Designing an antibody Fv against a regulator of ribonuclease activity B domain

The target is a regulator of ribonuclease activity B domain-containing protein from Planctomycetia, possibly just one domain of it. The site covers a beta strand rich in aromatic and charged residues, along with neighboring strands, loops and a helix.

Target sequence: MSHDFPNDENGNVLRSLIERGDLLTEPREINYHFIFPTRSQAVGFIEILTETQWRLELFWYDERQLWQVTVVQHMIPDHSAITDLENRLVDMAHPLDGTADGWGCFAVKP

Starting Fv: VH: EVKLEESGGGLVQPGRSMKLSCVASGFTSSNYLANWVRQSPEKGLEWIAQILTKPNNYETYYSDSVKGRFTISRDDSKSSVYLQMKNLRSEDMGIYYCTWDSSSSSNWGQGTSVTVSS VL: DVVMTQTPLSLPVSLGDQASISCRSSQSSGLSKNISNLHWYLQKPGQSPKLLIHRARYLASGVPDRFSGSGSGTDFTLKISRVEAEDLGVYFCSQTLDYPYTFGGGTKLELK

Predicted starting complex, target first:
């Protein structure tokens, strides 16, 4: 693929997928991770998102001693779409003392 | 190696009390959520209670069937979780498992049998 | 309470068959609507349940890759690509988002 991505963390992830043979033409699950100090804050984040179509996971991350919510979007990876959603989720998490803990997906080879 | 051992079960008459214990080893149990789950032929697997970790202020949650009668507690210095059961009823009969849960694991003991007989 | 409904209740198989077990969660108040806090356990005779799959699709440590989990919304499936004798027993699904946590009624995987 000849498309340049912005020179940022999200662009680096997308370039890494291309280097592994992903043409970025097939949809897959994009996982956005958010961490919270308390279960109540994590559940509050989930409650904001229950009217969306995104799949949600809640678990206690024993090694970090934090609650994690994973938001799952099924899409063809696109830098602006991923970055825009990530930023929206950060804004929703912030009042609940939540912080972004990255995103990822599996590479899909044709 | 992960090892969990429940104890304290047995035969009890209705209305009496019983305390179950579970000792964990082979992992840092103080970092894990602890639960009690019971199993009976009539109701299958039934979650009973949970106690969270120290960073979660050891908050507790109970199923409605046991709320007010059962108390879950933990002692992290002994790697243990307990279930104090009061005013036992015939519907409390079953095999009681302790479980220790994290993001990717749910460790179950072998179970201790509770028989409530009038 | 979220009700977990498993089908079938009993699944007779021959060794080497593909097996598929279904779990459906009821819709409760908003916390369970988009949940994938669904887990699969196997209980062999005389043993406690053991975690096979957590959060619908992730294999627990040491679980062979002939097991897989999938699902969206309220419908979830566990599949075994080729049943082995060690896979026989009762399979349970459970949810861990809404209190009280709840389990399915079980599916017994047994030889024909």
């Amino acid at each position: 693929m000849s498309h340049d991505f912005p020179n940022d963390e999200n662009g680096n992830v997308l370039r890494s997928l291309i280097e592994r043979g992903d043409l970025l033409t097939e949809p897959r699950e994009i996982n956005y991770h958010f961490i919270f100090p308390t279960r109540s804050q994590a559940v509050g984040f989930i409650e904001i998102l229950t009217e969306t179509q995104w799949r949600l996971e809640l678990f206690w991350y024993d090694e970090r001693q934090l609650w994690q919510v994973t938001v799952v979007q099924h899409m063809i990876p696109d830098h602006s779409a991923i970055t825009d959603l990530e930023n929206r989720l950060v804004d929703m998490a912030h009042p609940l003392d939540g912080t972004a803990d990255g995103w990822g997906c599996f590479a899909v080879k044709p | 190696e992960v090892k969990l051992e429940e104890s304290g079960g047995g035969l009890v008459q209705p209305g009496r009390s019983m305390k179950l214990s579970c000792v964990a080893s082979g992992f840092t149990s103080s970092n894990y959520l602890a639960n009690w789950v019971r199993q009976s032929p009539e109701k299958g697997l039934e979650w009973i209670a949970q106690i969270l970790t120290k960073p979660n202020n050891y908050e507790t949650y109970y199923s409605d069937s046991v709320k007010g009668r059962f108390t879950i507690s933990r002692d992290d210095s002994k790697s243990s979780v307990y279930l104090q059961m009061k005013n036992l009823r015939s519907e409390d009969m079953g095999i009681y498992y302790c479980t220790w849960d994290s993001s990717s694991s749910s460790n179950w003991g072998q179970g201790t049998s509770v028989t409530v007989s009038s | 309470d979220v009700v977990m409904t498993q089908t079938p209740l009993s699944l007779p198989v021959s060794l080497g068959d593909q097996a598929s077990i279904s779990c459906r969660s009821s819709q409760s108040s908003g916390l369970s609507k988009n949940i994938s806090n669904l887990h699969w356990y196997l209980q062999k005779p005389g043993q406690s349940p053991k975690l096979l799959i957590h959060r619908a699709r992730y294999l627990a440590s040491g679980v062979p890759d002939r097991f897989s989990g999938s699902g969206s919304g309220t419908d979830f499936t566990l599949k075994i690509s080729r049943v082995e004798a060690e896979d026989l027993g009762v399979y349970f699904c459970s949810q861990t988002l809404d209190y009280p946590y709840t389990f399915g009624g079980g599916t017994k995987l047994e030889l024909k």

HC and LC mark the binder's heavy and light chains, each numbered sequentially rather than by an antibody scheme. All structures and outcomes here are computed, and none has been tested experimentally. Each variant modifies the current lead, initially the starting Fv, and is compared with it.

What follows from changing HC serine 102 to arginine and LC tyrosine 99 to phenylalanine?

Prediction: Modelled binding is much weaker, with no reliable pose. In the lead, HC Ser102 rests against target Asp62, and LC Tyr99 against target Arg39. Arginine may be too bulky despite the nearby acid, but either substitution could be responsible.

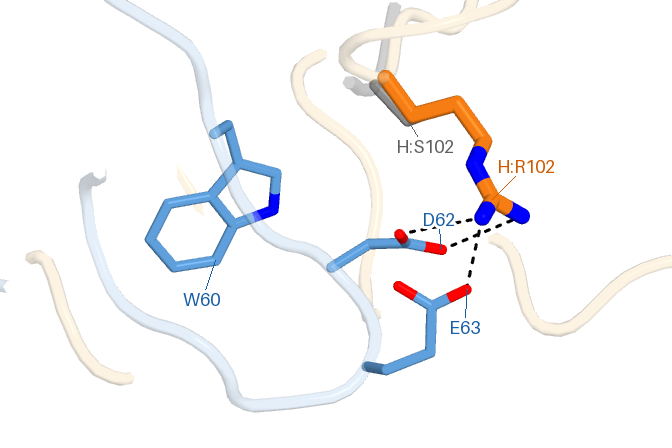
HC serine 102 to arginine, with the old side chain gray, the new one orange, and target Trp60, Asp62 and Glu63 blue. In every panel, a dashed line is a polar contact in that particular model; some don't hold up in repeat predictions, and the text doesn't count them.

What about HC leucine 33 to aspartate, asparagine 56 to arginine and serine 102 to tyrosine?

Prediction: The predicted effect is strongly negative, and the Fv's placement becomes uncertain. HC Leu33 lies against target Trp60 and Trp67, HC Asn56 hydrogen-bonds to Trp67, and HC Ser102 meets target Asp62. Charge beside the tryptophans, or added bulk, could explain the loss.

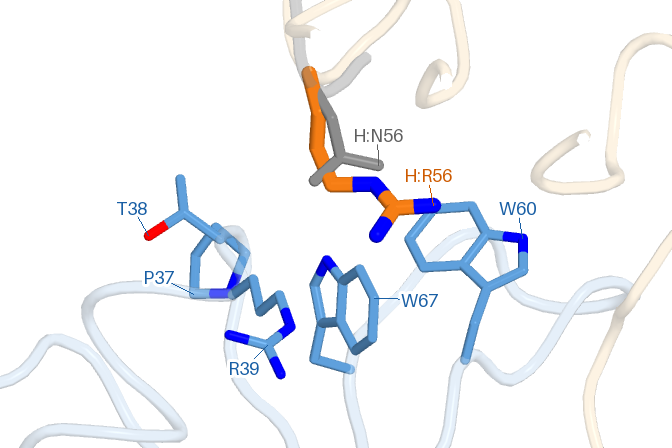
HC asparagine 56 to arginine, overlaid on the lead's pose near target Arg39, Trp60 and Trp67.

How does HC threonine 53 to lysine fare?

Prediction: Predicted binding is far weaker, and no dependable complex emerges. HC Thr53 sits against target Trp60, where a long, charged side chain probably fits poorly.

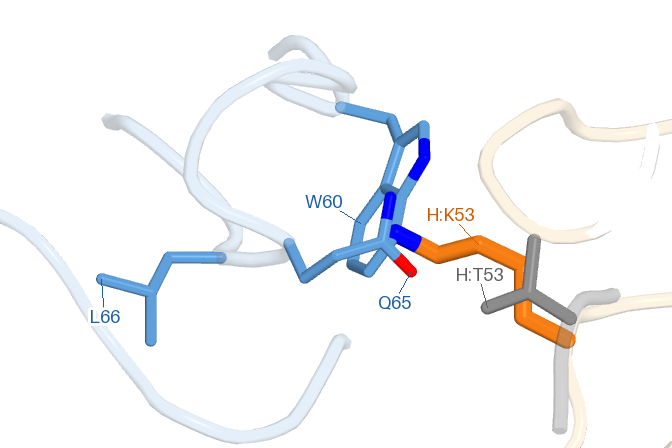
HC threonine 53 to lysine, overlaid on the lead's pose near target Trp60, Gln65 and Leu66.

What does LC lysine 33 to asparagine do?

Prediction: It has a large negative predicted effect, leaving the pose unresolved. LC Lys33 in CDR-L1 forms a salt bridge with target Glu51. Neutral asparagine cannot supply that pairing, on which this particular lead may depend.

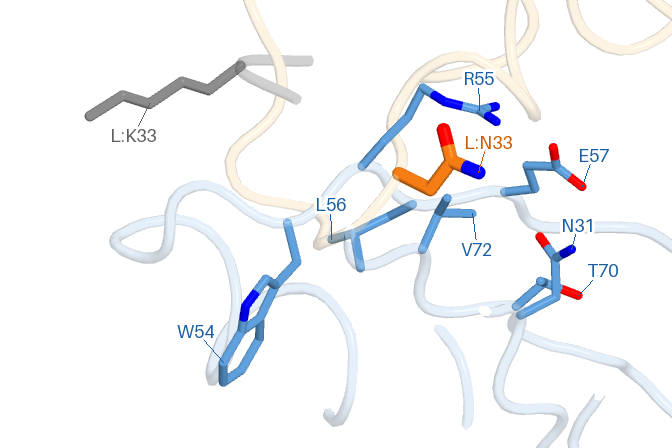
LC lysine 33 to asparagine, overlaid on the lead's pose with target Trp54, Arg55 and Glu57.

What happens with HC asparagine 56 to isoleucine and LC tyrosine 99 to phenylalanine?

Prediction: Expected binding is weaker. HC Ile56 trades the hydrogen bond to target Trp67 for contact with Trp60, while LC Phe99 still meets target Arg39. The lost bond may outweigh a new one between HC Thr53 and target Gln65, though neither substitution is isolated.

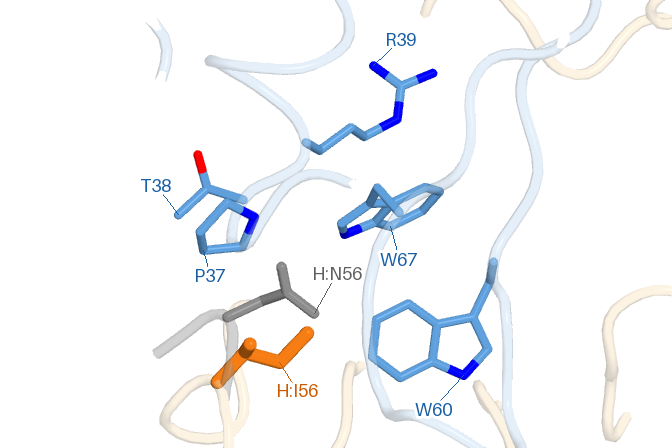
HC asparagine 56 to isoleucine near target Arg39, Trp60 and Trp67.

How do HC serine 102 to glycine and LC lysine 33 to arginine fare?

Prediction: Predicted binding is stronger, making this the current lead. LC Arg33 keeps the salt bridge to target Glu51 and adds contact with Thr50. HC Gly102 only grazes the target, but HC Tyr32 and Ser103 gain hydrogen bonds to target Asp62. Glycine may let CDR-H3 settle better, although both substitutions could contribute.

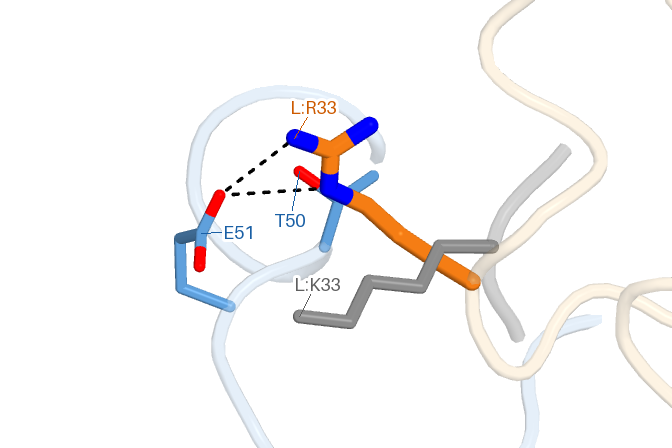
LC lysine 33 to arginine beside target Thr50 and Glu51.

What about HC serine 103 to proline, with LC isoleucine 35 to valine and LC arginine 57 to serine?

Prediction: Computed binding is much weaker, without a trustworthy pose. HC Ser103 bonds to target Asp62 and pairs its backbone with that of Trp60, while LC Ile35 and Arg57 touch target Leu56 and Arg55, respectively. Proline lacks a backbone NH and could disrupt the pairing, but the shortened LC side chains may also matter.

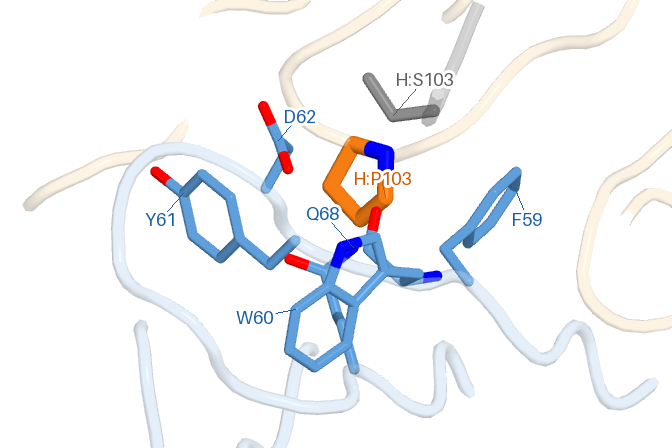
HC serine 103 to proline near target Phe59, Trp60 and Asp62.

What does HC asparagine 56 to aspartate do?

Prediction: The predicted effect is positive, and this variant becomes the current lead. HC Asp56 keeps the hydrogen bond to target Trp67, adds one to the Arg39 backbone and contacts Thr38. A carboxylate plausibly suits these donors at the start of a helix. The gain comes even though LC Arg33 loses its salt bridge.

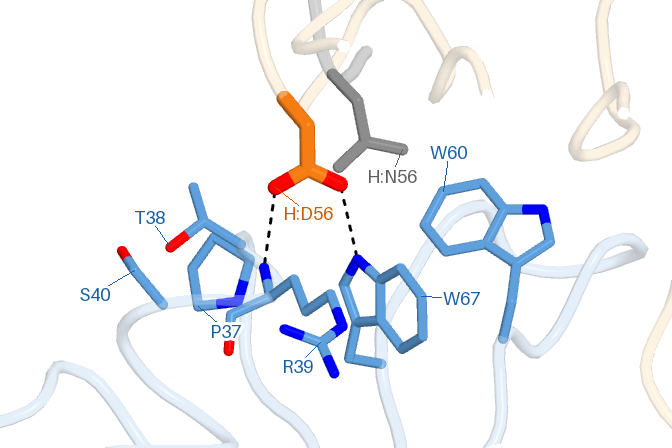
HC asparagine 56 to aspartate near target Thr38, Arg39 and Trp67.

What follows from HC lysine 54 to glutamate and HC serine 105 to threonine?

Prediction: Predicted binding is essentially unchanged, so the lead stays. Neither position holds a consistent target contact before or after, which probably explains why even a charge reversal matters little.

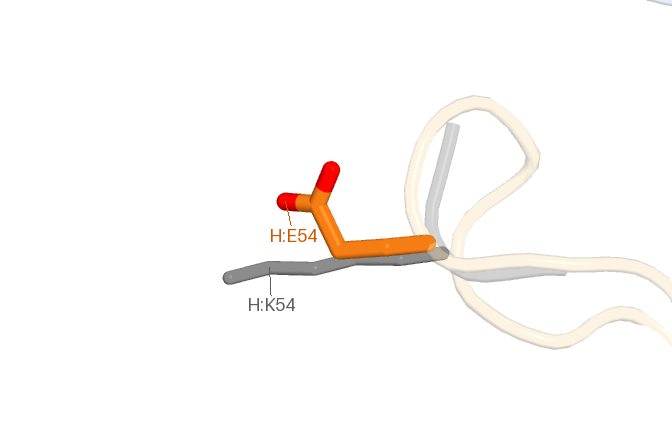
HC lysine 54 to glutamate, with no target residue close enough to show.

How does LC asparagine 34 to glutamate fare?

Prediction: Modelled binding is weaker. LC Asn34 hydrogen-bonds to the backbone of target Thr52, Gln53 and Trp54. Glutamate retains the backbone pairing with target Leu56 but loses those bonds, probably because its side chain cannot donate to carbonyls as an amide can.

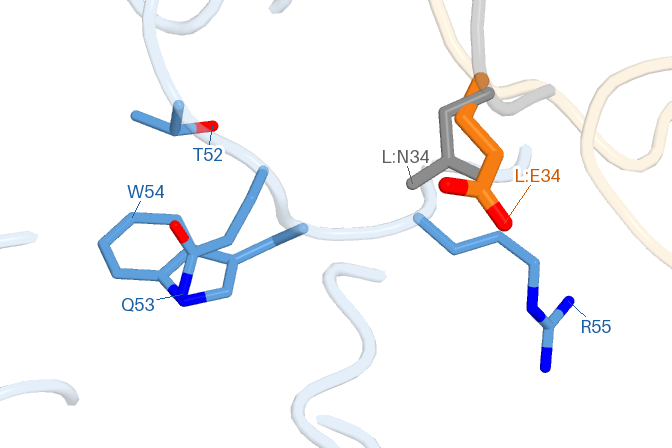
LC asparagine 34 to glutamate near target Thr52, Gln53 and Trp54.

What happens with HC leucine 52 to histidine and HC glycine 102 to arginine?

Prediction: The predicted effect is sharply negative, and the Fv cannot be placed reliably. HC Leu52 rests on target Arg39 and Trp67, while HC Gly102 skims target Trp60 and Asp62. Every variant with a large residue at HC 102 fares badly, suggesting crowding, though each carries other substitutions.

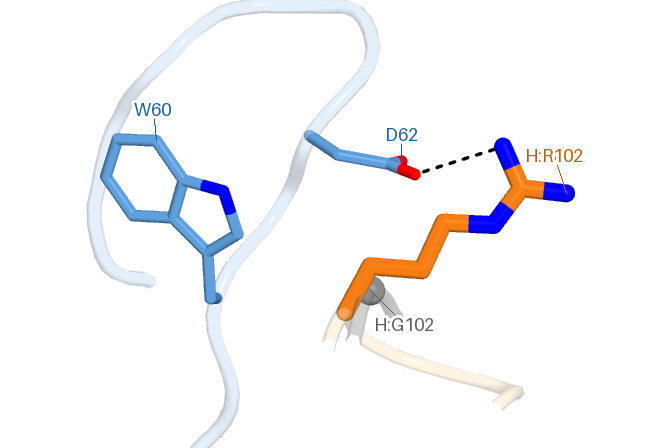
HC glycine 102 to arginine beside target Trp60 and Asp62.

What about HC serine 103 to lysine, with LC arginine 33 to asparagine and LC arginine 55 to histidine?

Prediction: Stronger predicted binding makes this the current lead. HC Lys103 keeps its backbone bonds and exchanges a side-chain bond to target Asp62 for one to Gln68. LC His55 gives up a salt bridge with target Glu57 but bonds to the Leu58 backbone. LC Asn33 makes no lasting contact and may be tolerated now because the bridge to target Glu51 is already gone. No single substitution can take the credit.

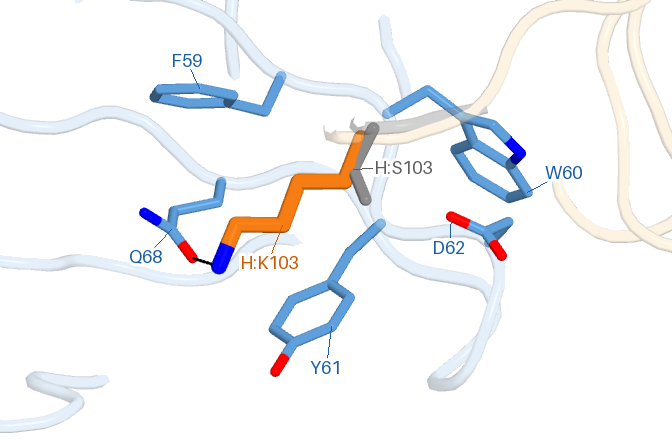
HC serine 103 to lysine near target Trp60, Asp62 and Gln68.

What follows from HC asparagine 31 to tyrosine, HC proline 55 to tyrosine and LC arginine 57 to asparagine?

Prediction: Expected binding is far weaker, with no convincing pose. HC Asn31 and Pro55 both engage target Trp60 and Gln65, while LC Arg57 forms salt bridges with target Glu29 and Glu57. Crowding by the new rings, the lost charge, or both may be responsible.

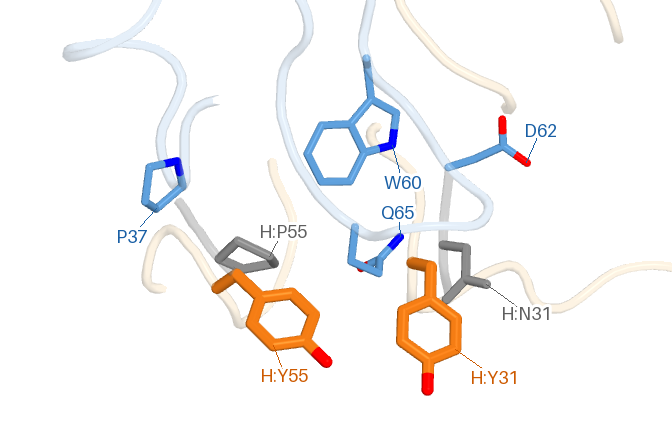
HC asparagine 31 to tyrosine and proline 55 to tyrosine, overlaid on the lead's pose near target Trp60 and Gln65.

How do HC lysine 103 to serine and LC isoleucine 35 to valine fare?

Prediction: The predicted effect is about neutral, and the lead stays. HC Ser103 bonds to target Asp62 in place of Gln68, and LC Val35 keeps contact with target Leu56 but loses Ile46. Lysine therefore seems dispensable, unless the substitutions offset each other.

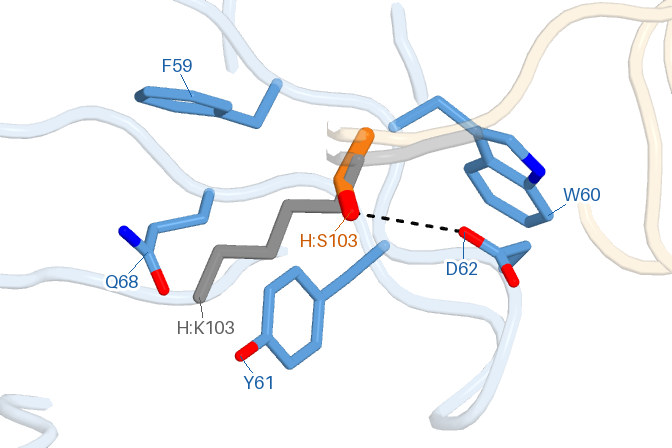
HC lysine 103 to serine near target Trp60, Asp62 and Gln68.

What happens with LC histidine 54 to tyrosine and LC arginine 57 to glycine?

Prediction: Predicted binding is weaker. LC Tyr54, in the framework, makes fuller contact with target Phe59, but LC Gly57 loses the salt bridges to target Glu29 and Glu57 and a hydrogen bond to target Asn31. That loss is the likelier cause, though it is not tested alone.

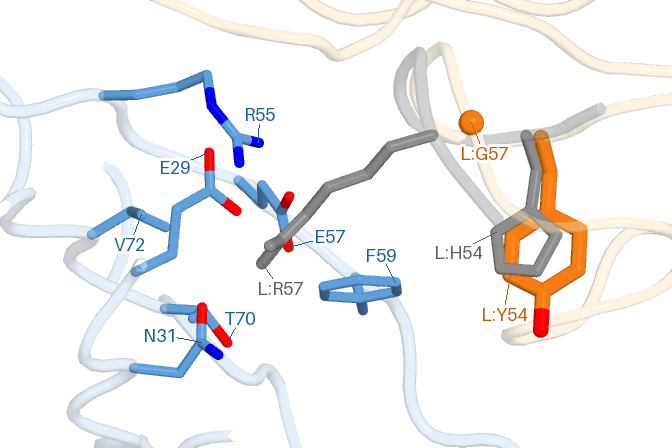
LC arginine 57 to glycine and histidine 54 to tyrosine near target Glu29, Glu57 and Phe59.

The best design carries HC Asp56, Gly102 and Lys103 with LC Asn33 and His55, and its predicted binding is much stronger than that of the starting Fv.

Final Fv: VH: EVKLEESGGGLVQPGRSMKLSCVASGFTSSNYLANWVRQSPEKGLEWIAQILTKPDNYETYYSDSVKGRFTISRDDSKSSVYLQMKNLRSEDMGIYYCTWDGKSSSNWGQGTSVTVSS VL: DVVMTQTPLSLPVSLGDQASISCRSSQSSGLSNNISNLHWYLQKPGQSPKLLIHHARYLASGVPDRFSGSGSGTDFTLKISRVEAEDLGVYFCSQTLDYPYTFGGGTKLELK

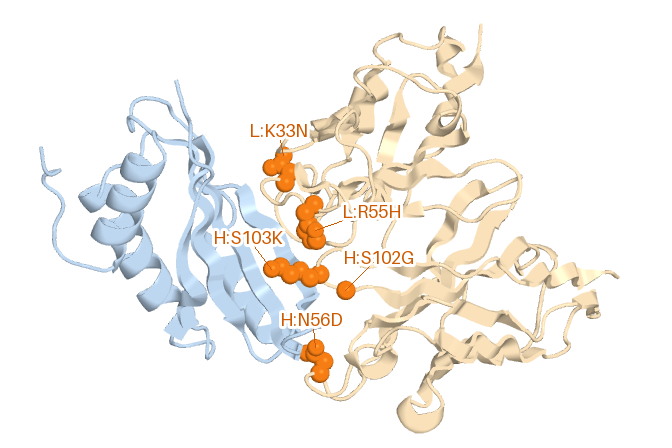
The final complex, with the target pale blue, the binder pale orange and side chains that differ from the start as orange spheres.

The predictions favor a binder that grips the target strand through its backbone, with LC Asn34 and Ser36 pairing with target Leu56, and HC 103, as lysine or serine, with target Trp60. Around the target's tryptophans they favor aspartate at HC 56, compact threonine at HC 53 and probably hydrophobic leucine at HC 33. In the light chain they favor an amide at position 34 and, less certainly, arginine at 57 facing target Glu29 and Glu57. They argue against lysine at HC 53 and glutamate at LC 34, and against removing the charge at LC 33 while it still pairs with target Glu51. Combined substitutions also suggest avoiding bulk at HC 102 and proline at HC 103.